A tryptophan sits in a loop of the tail fiber protein from Leotiomycetes, just ahead of a helix that carries both greasy and charged side chains. Together with a nearby strand, they formed the site for a 91-residue minibinder. Nothing here was measured: the structures and binding effects are all computational predictions.

Target: MIVIGEGINGTIAEDARASLDEVIDQLRAEGRLEAGQETTHETLKWTTETIRAAGDFEKTVNLKPLETLGVTTGQGNMKGNIKWTGPIVYHDVLPDPPTYQQIAPGYEVIGILALGTLQLPEIGESGKKEISSGSVAYFRGSDPVVYRSCGGGRGILFYISI

Starting binder: SQKELEKKVPEFYKTLAELEAEAKEVNKSQDEAYRKSIAQNLRGLRELIDALAEEMKKPEGEQDIEFAEDAASLSEIRANFIKDMFAKARQ

The predicted pose of the binder on its target:
Amino acid sequence: MIVIGEGINGTIAEDARASLDEVIDQLRAEGRLEAGQETTHETLKWTTETIRAAGDFEKTVNLKPLETLGVTTGQGNMKGNIKWTGPIVYHDVLPDPPTYQQIAPGYEVIGILALGTLQLPEIGESGKKEISSGSVAYFRGSDPVVYRSCGGGRGILFYISI
Amino acid sequence: SQKELEKKVPEFYKTLAELEAEAKEVNKSQDEAYRKSIAQNLRGLRELIDALAEEMKKPEGEQDIEFAEDAASLSEIRANFIKDMFAKARQ
Repeated sequence: MIVIGEGINGTIAEDARASLDEVIDQLRAEGRLEAGQETTHETLKWTTETIRAAGDFEKTVNLKPLETLGVTTGQGNMKGNIKWTGPIVYHDVLPDPPTYQQIAPGYEVIGILALGTLQLPEIGESGKKEISSGSVAYFRGSDPVVYRSCGGGRGILFYISI
Repeated sequence: SQKELEKKVPEFYKTLAELEAEAKEVNKSQDEAYRKSIAQNLRGLRELIDALAEEMKKPEGEQDIEFAEDAASLSEIRANFIKDMFAKARQ
């Protein structure tokens, strides 16, 4: 199950997306965005624009929609629950069979802040879930299928400690 | 405030150095996947601290304080995440 939450302003998200063009172009030229055996994505260096995007998200985040995933959200500091990994780009081609990335121990939920349109398979359905630029997708860390994005999507990955 | 952010820069670099030193000890008992994860997290922390430091080097009237506050917040969160990784590795 993928839960869609409100994220950040679309212009901020697009600026962050564009800021990754040079590094992604280089990775693609090096063949690094073809199917990987150990991961489904590459972790990218923080840029000024992606730092702003993550910071803007932290100011407005509401984790109450995560109750739909069956997790209990606390009443405490919601900022302290977010553990940013960093900007990512998914590989252009999915491996066959699919590669699943294990979530770090102790995290219940993965969040992806979309930088540009992002399409993810929906768990338990035959369709794909489209995630608009600046929106956030949440899913349980135990759901390995969601790690398989379609065709080079970009985001800022984080974990939520509950 | 601008003065608080200026003070945080050297504090963050000191924290990074301490975490880098601690990683060498923790990594002795960990597999390659863990070592790669720690290295990636330490690189990310340095990148965030560098972003804050570069902004604070600008003349005071040219500084983007909101950006600097964002970089500082992400730096603190990343440093705490790394500390949690070390604590769990010792269990």

The binder faced the site with its second and third helices. Its L48 and L74 lay against that tryptophan, the target's W46, and against the target's I51. Each variant was made from the current lead, the best design so far, beginning with this one.

The first variant was Q40R+D70E. Q40, in helix 2, had no lasting target contact, while D70, in helix 3, rested on the target's G55 and formed a salt bridge with its K59. Against the current lead, the variant was predicted to bind more weakly. It could not be placed reliably on the target, leaving the cause open.

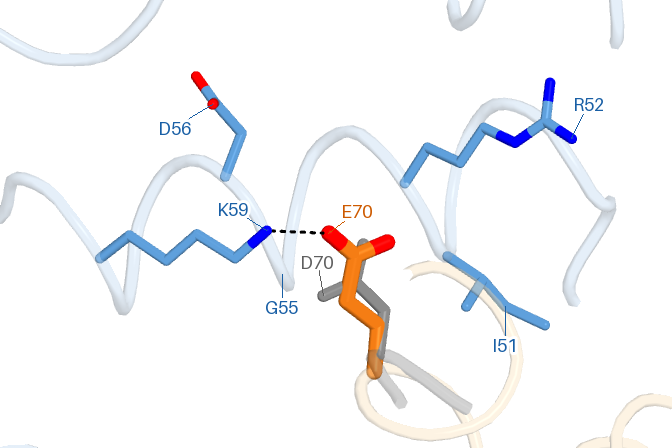
D70E near the target's G55 and K59, with the old side chain gray, the new one orange and target residues blue. Each close-up shows one of several predicted models, with close polar atoms joined by dashes; only those that persist from model to model count as bonds in the text.

Next came D64T+K88R. D64, in the loop before helix 3, paired with the target's R52, and K88, late in that helix, grazed the target's G106. Carrying both substitutions, the binder was impaired in modelled binding. R88 still only grazed G106, but T64 made no stable contact, so the lost salt bridge is the likelier cause.

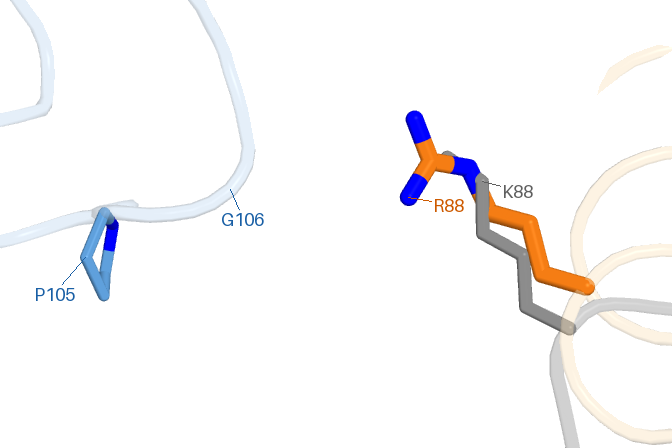
K88R beside the target's P105 and G106.

F67D replaced a helix 3 ring that lay across the target's T48 and I51. In this binder, it reduced predicted binding. D67 formed a salt bridge with the target's R52, while D64 lost its own. The binder apparently gave up hydrophobic packing just to hand an existing charge pair to another residue.

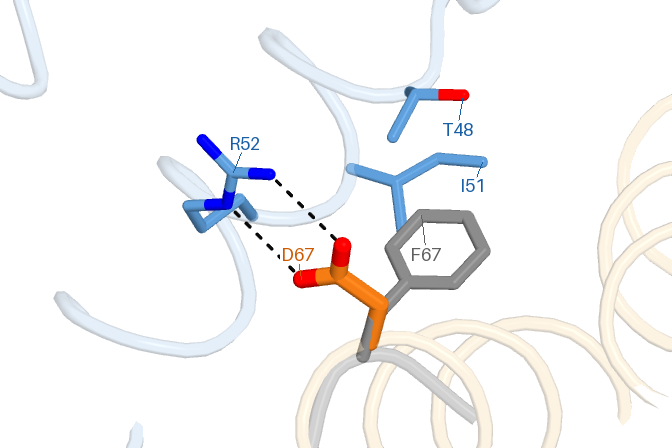
F67D with the target's T48, I51 and R52.

A51Q+F67Q changed the same ring along with A51, a helix 2 residue that just brushed the target's I51. The computed effect was strongly unfavorable, and no dependable bound structure emerged. Polar glutamine may be a poor stand-in for the ring, though either substitution could have contributed.

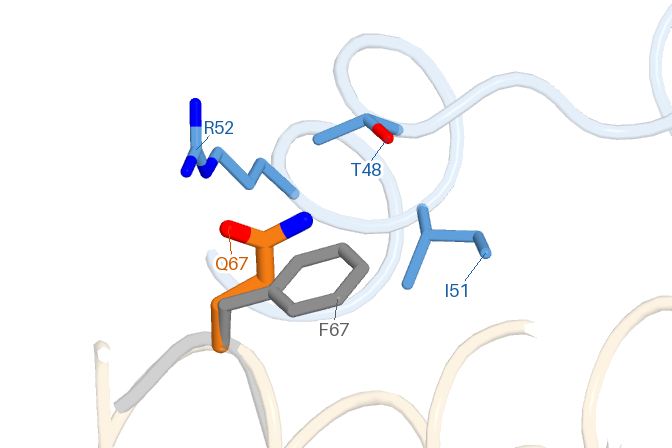
F67Q, laid onto the earlier design's pose, near the target's T48, I51 and R52.

A71M lengthened a helix 3 alanine that lightly touched the target's I51. Versus the current lead, this variant was predicted to bind far more weakly. Its position on the target was uncertain, but there may simply be too little room here for methionine.

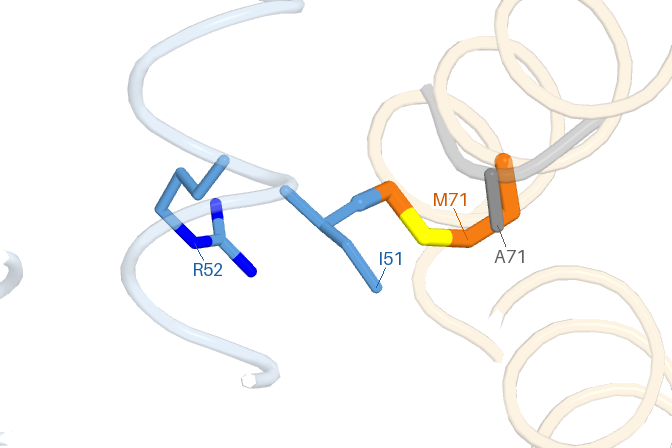
A71M next to the target's I51 and R52.

A51T+L74V altered the helix 2 alanine again, plus L74 in helix 3, which nestled among the target's W46, I51, A54 and W84. With this pair, the binder was severely impaired in predicted binding and had no well-defined placement. Valine reaches less far than leucine, and both new residues are beta-branched, which suits helices poorly. Either problem could have mattered.

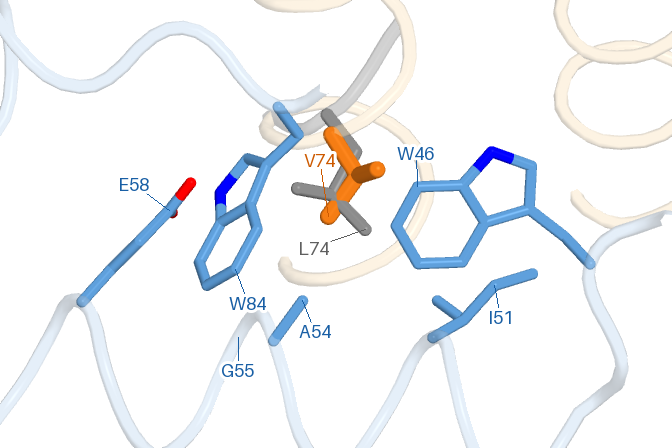
L74V among the target's W46, I51, A54 and W84.

G44Y put a large ring on helix 2 where glycine had skimmed the target's W46. It sharply reduced computed binding, and the complex could not be modelled with confidence. Having no side chain probably lets this part of the helix lie close to the target's loop.

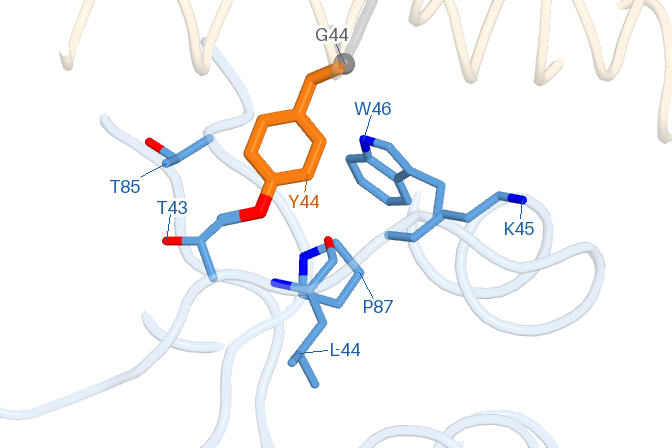
G44Y facing the target's K45, W46, T85 and P87.

E47Y+F81Y involved both helices. E47 had leaned on the target's K45 and hydrogen-bonded to its W46 backbone, while F81 lay against the target's K83. The predicted effect was very unfavorable. No trustworthy arrangement resulted, so disruption of that backbone bond is only one possible explanation.

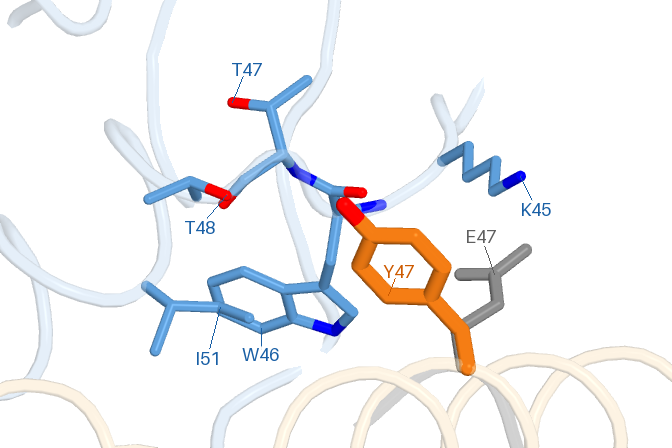
E47Y, laid onto the earlier design's pose, by the target's K45, W46 and T47.

D64Y+A71F placed rings at the acid paired with the target's R52 and the alanine beside the target's I51. The variant was expected to bind much more weakly than the current lead, and it found no convincing fit. Removing the charge and crowding position 71 would both be consistent with earlier results.

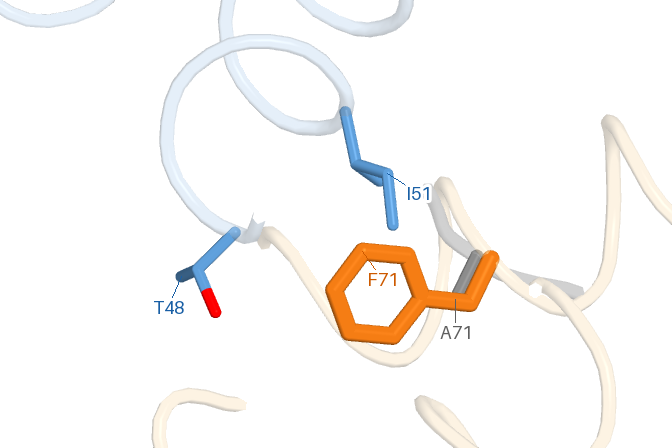
A71F, laid onto the earlier design's pose, with the target's T48 and I51.

F67S+R78M swapped out the ring over the target's T48 and I51, and a helix 3 arginine that hydrogen-bonded to the target's backbone at W84 and T85. Carrying these, the binder was greatly impaired in computed binding. With its placement unresolved, the loss of packing could not be separated from the loss of hydrogen bonds.

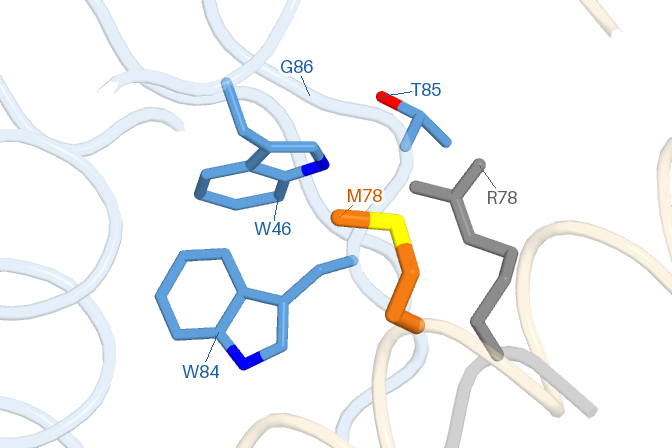
R78M alongside the target's W84, T85 and G86.

A51H returned to the helix 2 alanine at the edge of the target's I51. This substitution boosted predicted binding, and the variant became the current lead. H51 pressed against the target's T47 and I51 and hydrogen-bonded to its W46 backbone. A flat ring with polar nitrogens seems well suited to a spot that offers both greasy surface and exposed backbone.

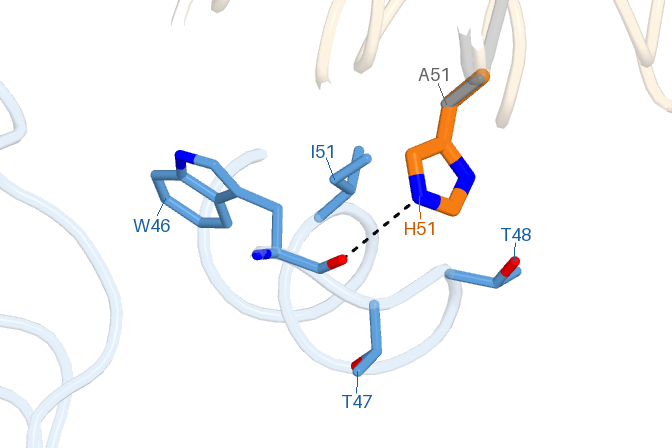
A51H with the target's W46, T47, T48 and I51.

E66D+S73A trimmed two helix 3 residues. E66 had a salt bridge to the target's K59, and S73 a hydrogen bond to the target's E58. The modelled effect was unfavorable. D66 and A73 hardly reached those partners, presumably because aspartate is too short and alanine lacks a hydroxyl.

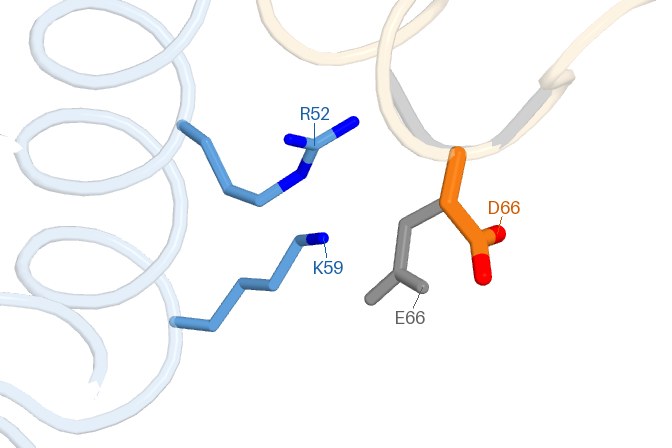
E66D near the target's R52 and K59.

E66D+F67S shortened the same partner of K59 and removed the ring covering the target's T48 and I51. Relative to the current lead, predicted binding was far weaker, with no reliable bound model. Every variant that gave up F67 had fared worse, which points to its packing as important.

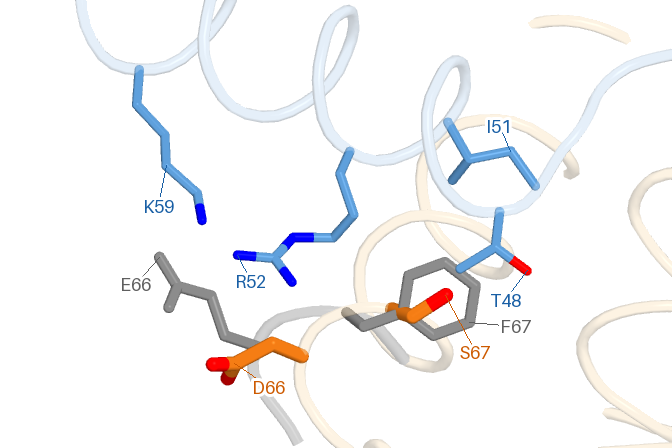
F67S and E66D with the target's T48, I51, R52 and K59.

L52F+R78M combined a helix 2 position lacking any persistent target contact with the arginine bonded to the target's W84 and T85 backbone. Carrying this pair, the binder improved in predicted binding and took over as the current lead. F52 did not engage the target either, and M78 kept only the packing on T85. Elsewhere, the binder's D84 gained a hydrogen bond to the target's Y107, and L74 lost touch with the target's W84. These contacts do not readily explain the gain, but the result suggests that serine was the main trouble in F67S+R78M.

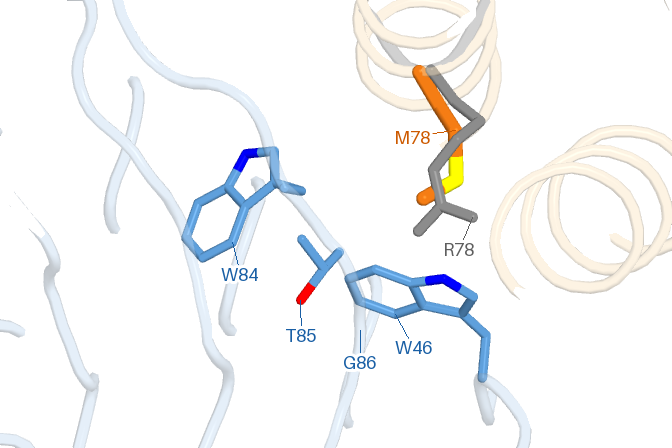
R78M by the target's W46, W84 and T85.

L74F+F81T enlarged the leucine on the target's W46, I51 and A54, and replaced the ring then touching the target's K83, T85, Y107 and Y159. The pair left computed binding about the same and was not kept. F74 left W46 but reached the target's E58 and W84, while T81 scarcely met K83, and the hydrogen bonds from the binder's S73 and D84 disappeared. Gains and losses may have cancelled.

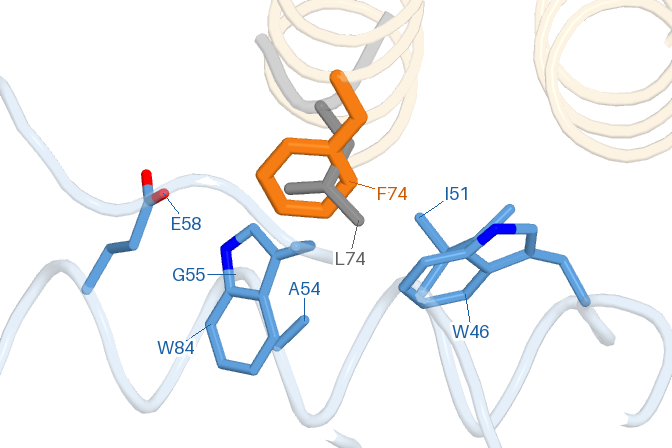
L74F among the target's W46, I51, A54, E58 and W84.

D70S+M78R removed the acid on the target's G55 and K59 and restored arginine where methionine lay on the target's T85. The predicted effect was favorable, making this the current lead. S70 made only faint contact, while R78 lay against the target's W84 and hydrogen-bonded to its T85 backbone. The binder's N41 also gained a hydrogen bond to W84, though its D84 lost the one to Y107. A better hold on the strand may explain the result, but neither substitution was tested alone.

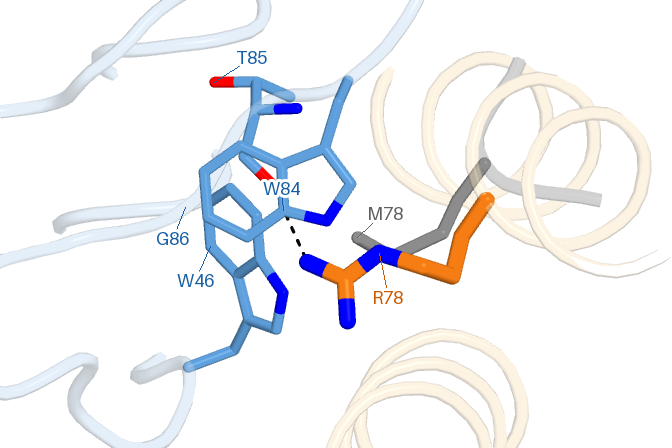
M78R with the target's W46, W84, T85 and G86.

F81W enlarged the ring that now rested on the target's W84 and Y107. Against the current lead, the variant was predicted to bind more weakly. W81 spread over the target's K83, T85, Y107 and Y159 and hydrogen-bonded to Y107. Yet in helix 2, N41 lost its bond to W84, E47 its packing on W46, and H51 its contact with T48. The bigger ring may have shifted the binder, costing more than the new contacts repaid.

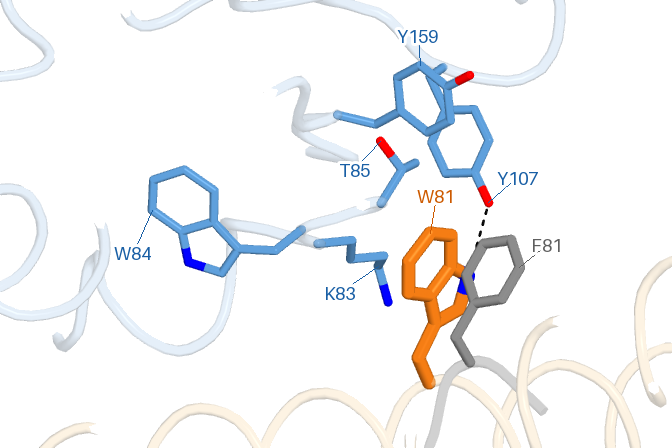
F81W among the target's K83, W84, T85, Y107 and Y159.

The best design overall was therefore A51H+L52F+D70S, with R78 back in place. It had a confidently modelled interface and was predicted to bind far better than the start.

Final binder: SQKELEKKVPEFYKTLAELEAEAKEVNKSQDEAYRKSIAQNLRGLRELIDHFAEEMKKPEGEQDIEFAESAASLSEIRANFIKDMFAKARQ

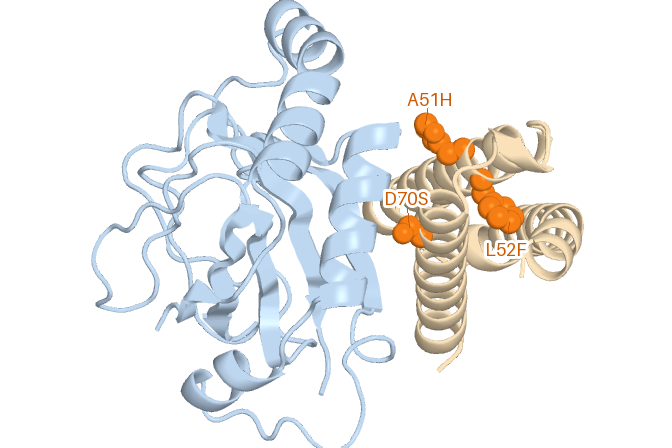
The final complex, with the target pale blue, the binder pale orange and side chains that differ from the start as orange spheres.

For this target, the predictions favor a hydrophobic center, with the binder's L48, F67 and L74 covering the patch around the target's W46 and I51, and a histidine at binder position 51 alongside. Around it, they favor polar partners: E47 for the target's W46 backbone, the acids D64 and E66 for its R52 and K59, and S73 for its E58. Position 70 need not be acidic. Along the target's W84 strand, the best design used N41 and R78 for hydrogen bonds and I77 and F81 for packing, although methionine was workable at 78 alongside L52F. The predictions argue against bulky side chains at binder positions 44 and 71, polar replacements for F67, and tryptophan at 81.